# Design review of an antibody Fv against a DUF982 protein

Target, a DUF982 domain-containing protein from Mesorhizobium: MPLRWFNPPVYVKTDRPGFRLGISRIDTAAEELLKWSNRGPKWRLAAEACLTAMDGKMPTNDFRVLFEDAAEEEEMLLPD

Starting Fv (each chain numbered sequentially; H: marks heavy-chain residues, L: light-chain residues, and target residues have no prefix): VH: QITLKESGPTLVKPTQTLTLTCTVSGFFSSRASYNWIRQPPGKALEWLGVIIRSTIRLYNAAFMSRLTITKDNSKNQVVLTMNNMDPVDTATYYCARDRRGPLSDPSGYWGQGTLVTVSS VL: DIQMTQSPSSLSASVGDRVTITCKASQDIGKYLAWYQQKPGKAPKLLIYDASNRTTGVPDRFSGSGYGTDFTFTISSLQPEDIATYFCQQEFEVPLTFGQGTKLEIK

The two are predicted to dock like this:
């Protein structure tokens, strides 16, 4: 399966204070989603979209929007 | 203060295509998301779909074969197109700003609605 | 799809009465439930979001509670201007779905 990229990165919190993680790949975004615990409606939309976006059936920047919303819902989102 | 107003035909014949325009006045954002919802007379509200920010379209499966939602950020308009109208599609149609938008905006802004009657 | 079963379907009460309306979801929706008020000929107005949070400007007599599948909407002291139909709506997953409504009348 080809790697799918989006721009600009979505920056999220890490377990290390003062550090941020820039997410630009759908597979990396999927890994981060699985770590998060709230799993509300925005998280569910992003999770469902992972396979569709990896298959190229959703534009990567549309996936980025869903992932950014999930990160905000999870209280993990950081400014660009 | 945000105002949403639905406009378009109030009478449509069966099989025709309905086009409704939601014009957003006041504060608006390209990051805002908008729903279309309808209410048949005397019945519960039915969610038709949402356009998330500018491009992501999620539709109710019951309508998705004949439903299109588009957004023009330069005109602050959201457009509903619904093909192959039938008398059972008679309803008041509302546009509403999605409160699940990116900034955790709890606003519940709805348009006043427009009654669309589908009859011969 | 998540079905929202609302009860009662209609209710008559006197000014000053405590009014309770319930909403049951067909599956766990967490806190993601809203309550709307709709007066005749008008668009629905959002009163409560996330099960219990009042929208700005909504009087204190309106409240909501619940989590998961069972939700309650309460008017602590009914006022004449509260004549309306009240709806619950789940916001957990698409398609967004609404209860059938409770028509509230004053005796």
């Amino acid at each position: 399966m080809p790697l799918r990229w989006f721009n600009p990165p979505v920056y999220v919190k890490t377990d290390r204070p003062g550090f941020r993680l820039g997410i630009s790949r759908i597979d990396t975004a999927a890994e981060e989603l699985l770590k998060w615990s709230n799993r509300g409606p925005k998280w569910r939309l992003a999770a469902e979209a992972c396979l569709t976006a990896m298959d190229g059936k959703m534009p990567t920047n549309d996936f980025r929007v869903l992932f950014e919303d999930a990160a905000e819902e999870e209280e993990m989102l950081l400014p660009d | 203060q945000i105002t949403l107003k639905e406009s378009g035909p109030t009478l449509v014949k069966p099989t025709q295509t309905l086009t409704l325009t939601c014009t957003v006045s006041g504060f608006f954002s390209s990051r805002a998301s908008y729903n279309w919802i309808r209410q048949p007379p005397g019945k519960a509200l039915e969610w038709l779909g949402v356009i998330i920010r500018s491009t992501i379209r999620l539709y109710n499966a019951a309508f998705m074969s004949r439903l299109t939602i588009t957004k023009d950020n330069s005109k602050n308009q959201v457009v509903l197109t619904m093909n192959n109208m039938d008398p059972v599609d008679t309803a008041t149609y509302y546009c509403a700003r999605d409160r699940r938008g990116p900034l955790s905006d709890p606003s519940g802004y709805w348009g006043q609605g427009t009654l669309v009657t589908v009859s011969s | 799809d998540i079905q929202m079963t609302q009860s009662p379907s209609s209710l008559s009460a006197s000014v000053g009465d405590r009014v309770t309306i319930t909403c049951k979801a067909s599956q766990d929706i967490g806190k993601y439930l809203a309550w709307y008020q709709q007066k005749p000929g008008k668009a629905p107005k959002l009163l409560i979001y996330d099960a219990s949070n009042r929208t700005t400007g909504v009087p204190d007599r309106f409240s909501g509670s619940g989590y998961g599948t069972d939700f309650t909407f309460t008017i602590s002291s009914l006022q004449p201007e509260d004549i309306a139909t009240y709806f619950c709506q789940q916001e957990f997953e698409v398609p967004l779905t609404f209860g059938q409504g409770t028509k509230l009348e004053i005796k």

The structures and binding effects described here, however plausible, were computed rather than measured.

1. The first step was H:I56M + H:R100N + H:S104D. H:I56 in CDR-H2 had rested against target D62, V65 and L66. In CDR-H3, H:R100 had made a backbone hydrogen bond to K42, while H:S104 had no stable contact. Predicted affinity was much lower. The variant could not be placed reliably, leaving the responsible edit unclear.

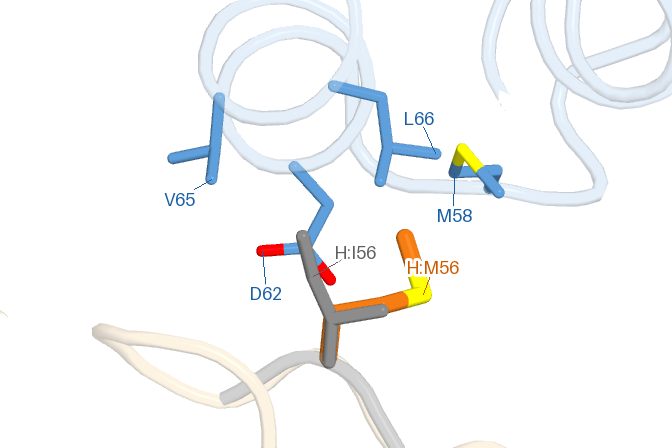
H:I56M overlaid on the parent's pose near M58, D62, V65 and L66, with the old side chain gray, the new one orange and target residues blue. Dashes in these pictures mark polar contacts in a single prediction; only those that persist from model to model count as bonds in the text.

2. H:L103N + L:Y32V changed a CDR-H3 leucine without a regular partner and a CDR-L1 tyrosine lying over G40 and P41. Predicted affinity fell sharply, and no dependable pose emerged. Valine probably could not cover the glycine and proline as a flat ring had.

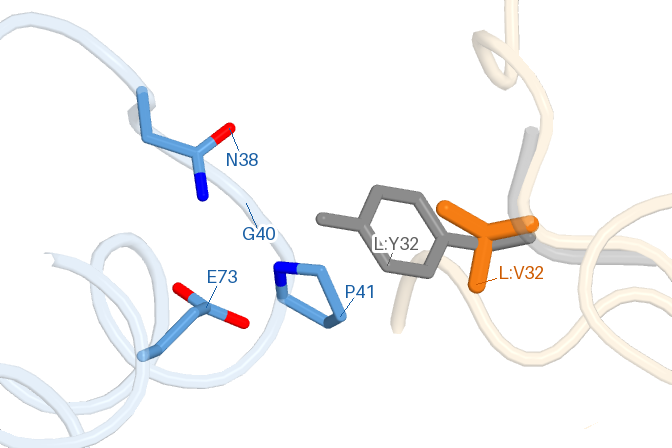
L:Y32V overlaid on the parent's pose, with target N38, G40, P41 and E73.

3. L:F92L + L:L96Y altered CDR-L3, where L:F92 had leaned on R44 and L:L96 had made no lasting contact. Predicted affinity was much higher, and this variant became the parent. L:L92 fitted against G40, P41 and R44, L:Y96 grazed L45, and H:R100 gained a salt bridge to E73. Branched leucine may have suited the start of that target helix better than phenylalanine, though neither edit was tested alone.

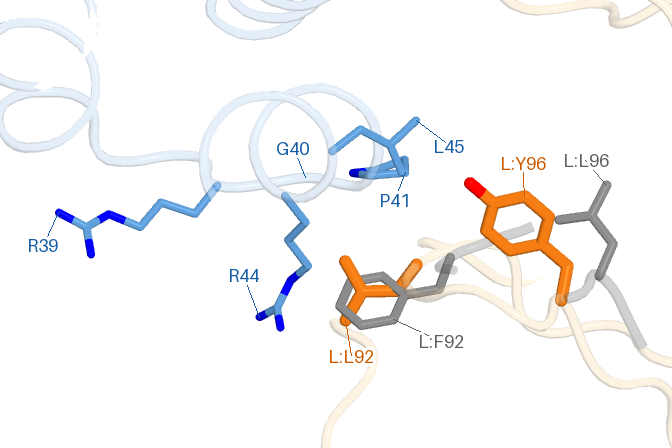
L:F92L + L:L96Y with target R39, G40, P41, R44 and L45.

4. Next came H:I52L + H:T55H + H:P102Y. In CDR-H2, H:I52 had brushed L45, V65, L66 and D69, and H:T55 had hydrogen-bonded to D62; H:P102 in CDR-H3 had skimmed D69 and E72. Predicted affinity dropped far below the parent's. H:H55 lost the hydrogen bond, H:L52 reached only L45 and L66, and H:Y102 added nothing. H:S54 replaced H:I56 against V65, suggesting that CDR-H2 sat less well.

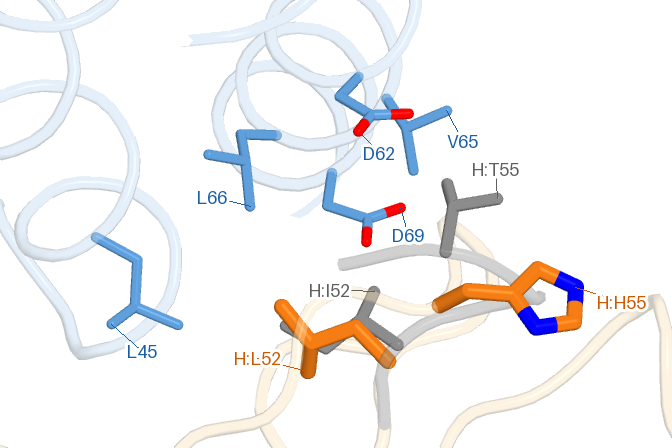
H:I52L + H:T55H with target L45, D62, V65, L66 and D69.

5. H:P102Y + L:E91G + L:E93W replaced that proline and two CDR-L3 glutamates: L:E91 had grazed P41, and L:E93 had formed a salt bridge with R44. The result was lower predicted affinity. H:Y102 met P41 and L:W93 lay against R44, but the H:R100 bridge disappeared, as did the parent's hydrogen bond from L:Y32 to N38. The added packing apparently did not repay the disturbance.

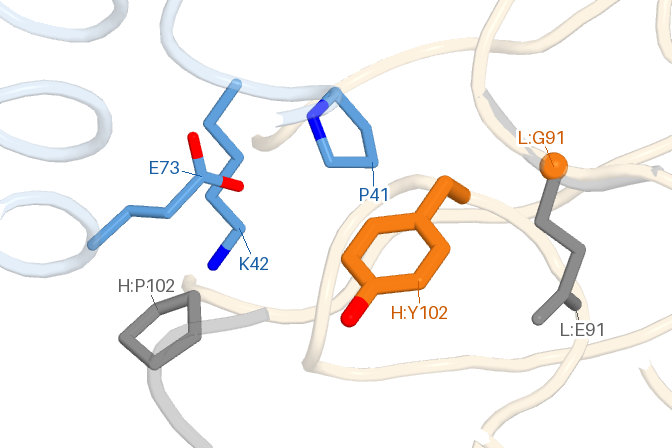
H:P102Y + L:E91G near P41, K42 and E73, with the parent overlaid on the new pose.

6. H:I52F + H:R53H + H:P102N changed two lightly engaged residues and CDR-H2's H:R53, which had lain against V65 and formed salt bridges with E68 and D69. Predicted affinity declined. In a shifted pose, H:F52 and H:H53 contacted V65, H:N102 met K42 and H:L103 met L45. The links to E73 and N38 vanished too, but a likely cost was that short, mostly neutral histidine could not replace arginine's bridges.

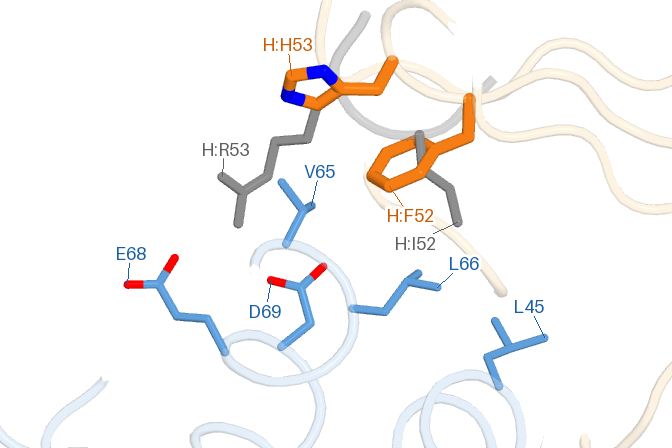
H:I52F + H:R53H with target L45, V65, L66, E68 and D69.

7. H:I52V + H:P102H + L:Y32I revisited the two glancing heavy-chain contacts and the tyrosine that engaged N38, G40 and P41. Predicted affinity was far lower, with no trustworthy pose. As in step 2, losing the tyrosine was a plausible cause, since isoleucine offered neither ring nor hydroxyl.

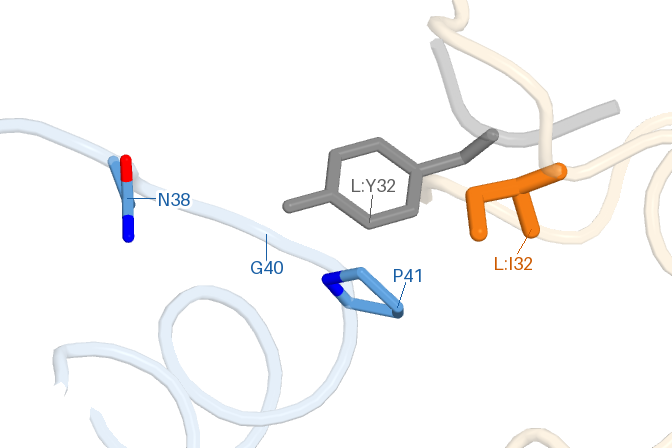
L:Y32I with target N38, G40 and P41.

8. H:R100Q + L:L92I + L:E93D replaced the salt-bridge partners of E73 and R44, plus the leucine against G40, P41 and R44. Predicted affinity was essentially unchanged, and the parent stayed. L:I92 kept the leucine's contacts, H:Q100 brushed K42, and L:D93 sat near the like-charged E48. Both bridges therefore looked dispensable, as exposed ion pairs often are.

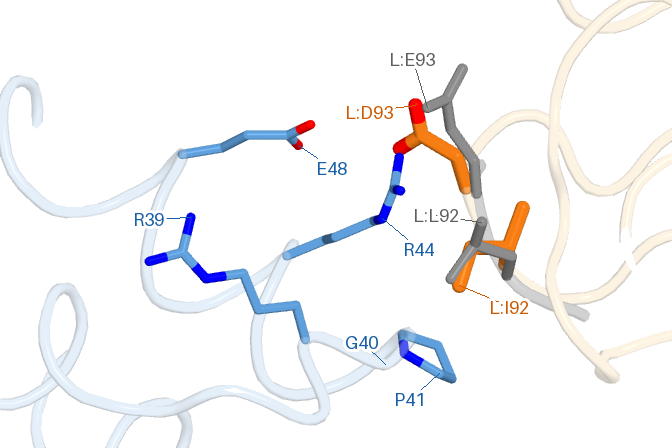
L:L92I + L:E93D with target R39, G40, P41, R44 and E48.

9. L:Y32I + L:Y96W exchanged two tyrosines, the first contacting N38, G40 and P41, the second just reaching L45. Predicted affinity fell steeply. Without a reliable pose, suspicion again rested on losing L:Y32, although the bulkier tryptophan could have contributed.

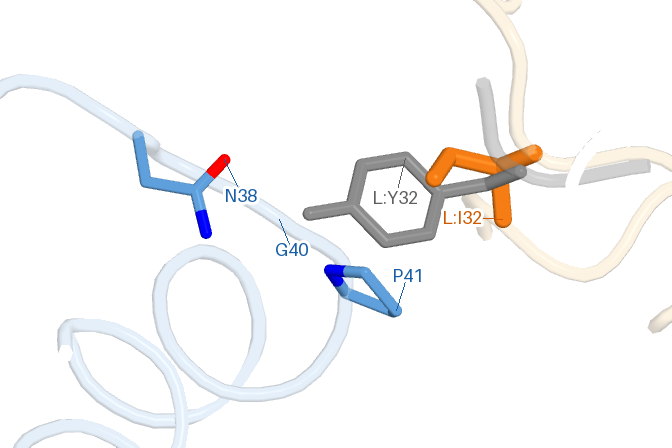
L:Y32I beside target N38, G40 and P41.

10. L:Y32R + L:L92F + L:Y96F changed the same tyrosines and restored phenylalanine where leucine had met G40, P41 and R44. Much lower predicted affinity followed, and the placement was uncertain. Changing both residues that covered G40 and P41 probably undermined the light chain's footing.

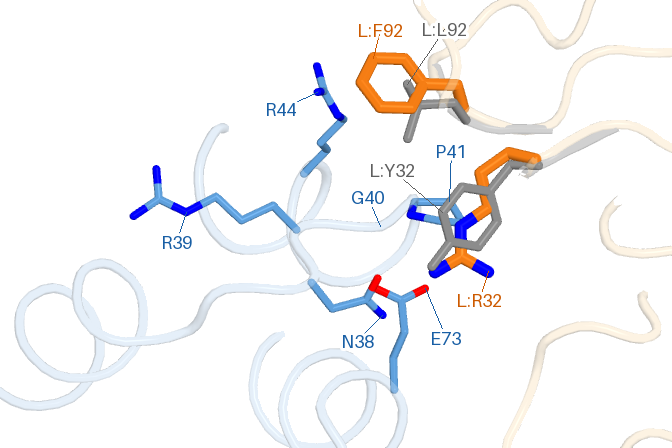
L:Y32R + L:L92F overlaid on the parent's pose, with target N38, R39, G40, P41, R44 and E73.

11. H:I56L + L:Y32F + L:E93R altered the isoleucine on D62, V65 and L66, the tyrosine bonded to N38, and the glutamate paired with R44. Predicted affinity came out far lower. H:L56 and L:F32 kept their packing partners, but the N38 bond was gone. L:R93 bridged to E48 while approaching the positive R44. Repulsion, the missing hydroxyl or leucine's different shape could each have mattered.

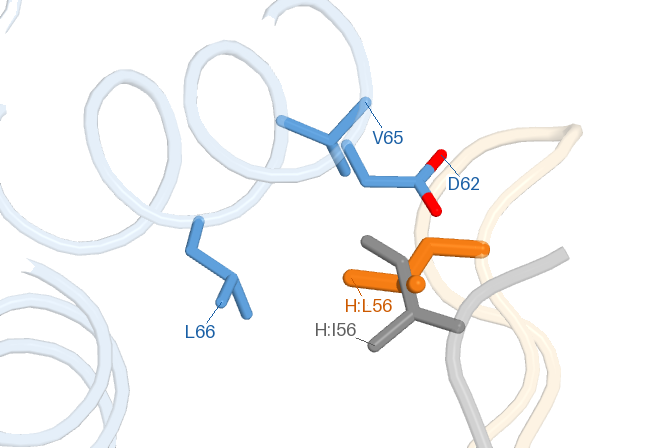
H:I56L with target D62, V65 and L66.

12. H:D98M + L:E91L replaced two acids: H:D98 in CDR-H3 had formed a salt bridge with K42, and L:E91 had skimmed P41. Predicted affinity was lower. H:M98 found no stable partner, L:L91 still skimmed P41, and the E73 bridge lapsed. Depriving K42 of its countercharge seemed the likeliest cost.

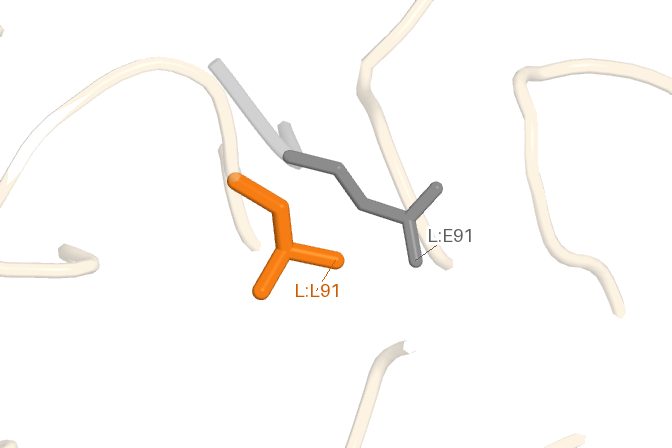
L:E91L, with no target residue near enough to draw.

13. H:R53K + H:D98S + L:L92I changed the arginine paired with E68 and D69, the aspartate paired with K42, and the leucine on G40, P41 and R44. The fall in predicted affinity was large. Those bridges and the one to E73 disappeared; H:K53 retained V65, while L:I92 lost P41. Because step 8 had tolerated L:L92I, the heavy-chain edits were the stronger suspects.

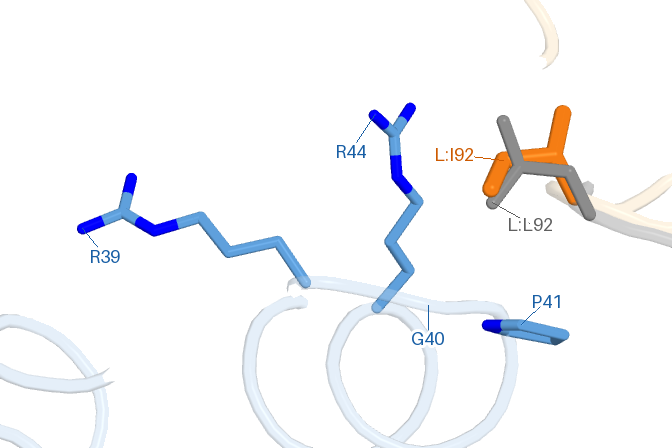
L:L92I with target R39, G40, P41 and R44.

14. H:I52L + H:R100D reshaped the residue brushing L45, V65, L66 and D69 and reversed the charge facing E73. Predicted affinity ended much lower. H:D100 had no regular contact, H:L52 grazed only L66, and H:I56 left V65, although H:R31 gained bridges to D69 and E72 and H:R53 bonded to V65's backbone. An acid may have been unwelcome near E73, or H:L52 may have unsettled CDR-H2, echoing step 4.

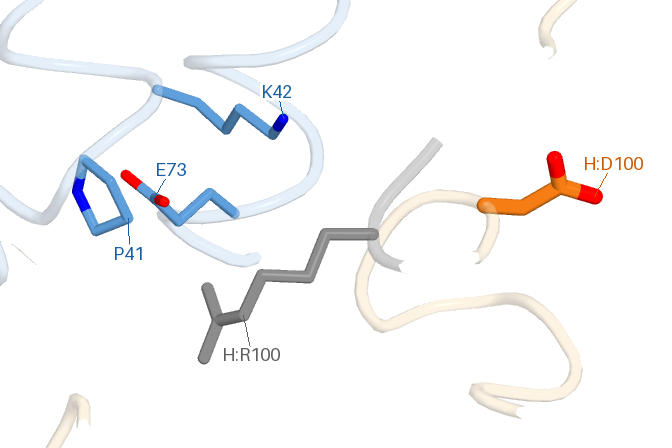
H:R100D with target P41, K42 and E73.

15. H:I56Y + H:L58V + H:P102E changed the isoleucine on D62, V65 and L66, the CDR-H2 leucine on L45, and the proline near D69 and E72. Predicted affinity held about level, so the parent was retained. The pose moved: H:Y56 hydrogen-bonded to A49's backbone and nestled against A49, T52, M58 and L66. H:V58 only grazed L45 and E48, H:E102 brushed K42, and the E73 bridge was lost. The tyrosine's new contacts possibly offset losses elsewhere.

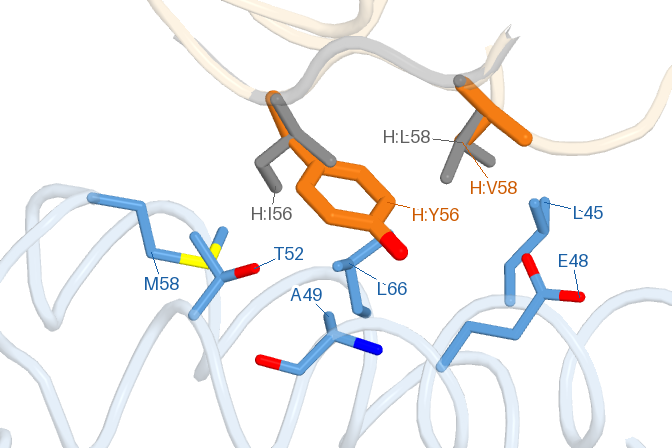
H:I56Y + H:L58V near L45, E48, A49, T52, M58 and L66, with the parent overlaid on the new pose.

16. H:S33D + L:E91L + L:E93I replaced a CDR-H1 serine without a stable contact and the glutamates that grazed P41 and paired with R44. Predicted affinity was higher, and the edits were kept. L:L91 and L:I93 lightly touched P41 and R44 respectively, H:D33 lay near the like-charged D69, and the R44 and E73 bridges were absent. These contacts did not explain the gain.

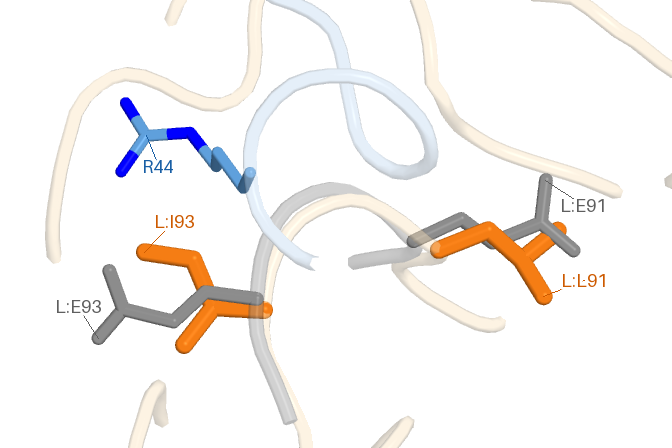
L:E91L + L:E93I with target R44.

The best design carried H:S33D + L:E91L + L:F92L + L:E93I + L:L96Y, from steps 3 and 16. Its predicted affinity was much higher than the starting Fv's. Its interface, modelled with moderate confidence, also had H:S104 lying against K42 and hydrogen-bonding to it.

Final sequence: VH: QITLKESGPTLVKPTQTLTLTCTVSGFFSSRADYNWIRQPPGKALEWLGVIIRSTIRLYNAAFMSRLTITKDNSKNQVVLTMNNMDPVDTATYYCARDRRGPLSDPSGYWGQGTLVTVSS VL: DIQMTQSPSSLSASVGDRVTITCKASQDIGKYLAWYQQKPGKAPKLLIYDASNRTTGVPDRFSGSGYGTDFTFTISSLQPEDIATYFCQQLLIVPYTFGQGTKLEIK

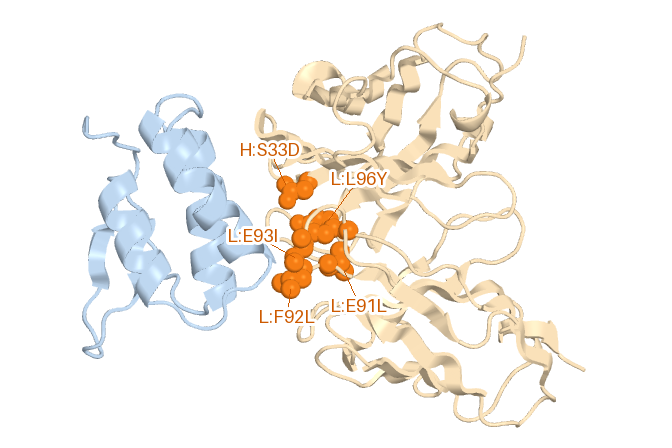
The final complex, with the target pale blue, the binder pale orange and side chains changed from the start as orange spheres.

Overall, the predictions favored two anchoring patches, although grouped edits left each residue's role an inference. Around target G40, P41 and R44, they favored tyrosine at L:32 and a branched aliphatic residue at L:92, accompanied in the best design by L:Y96 and hydrophobic residues at L:91 and L:93. Along the helix from D62 to D69, they favored arginine at H:53 for D69, a small hydrogen-bonding residue at H:55 for D62, and hydrophobic bulk at H:56, with H:L58 covering nearby L45. Between these patches, K42 appeared to want polar partners such as H:D98 and H:S104.

Every variant that replaced L:Y32, H:I52, H:R53, H:T55 or H:D98 had lower predicted affinity, even where the substitution was conservative. The salt bridges to R44 and E73 appeared optional, but the predictions argued against reversing the charge at L:93 or H:100.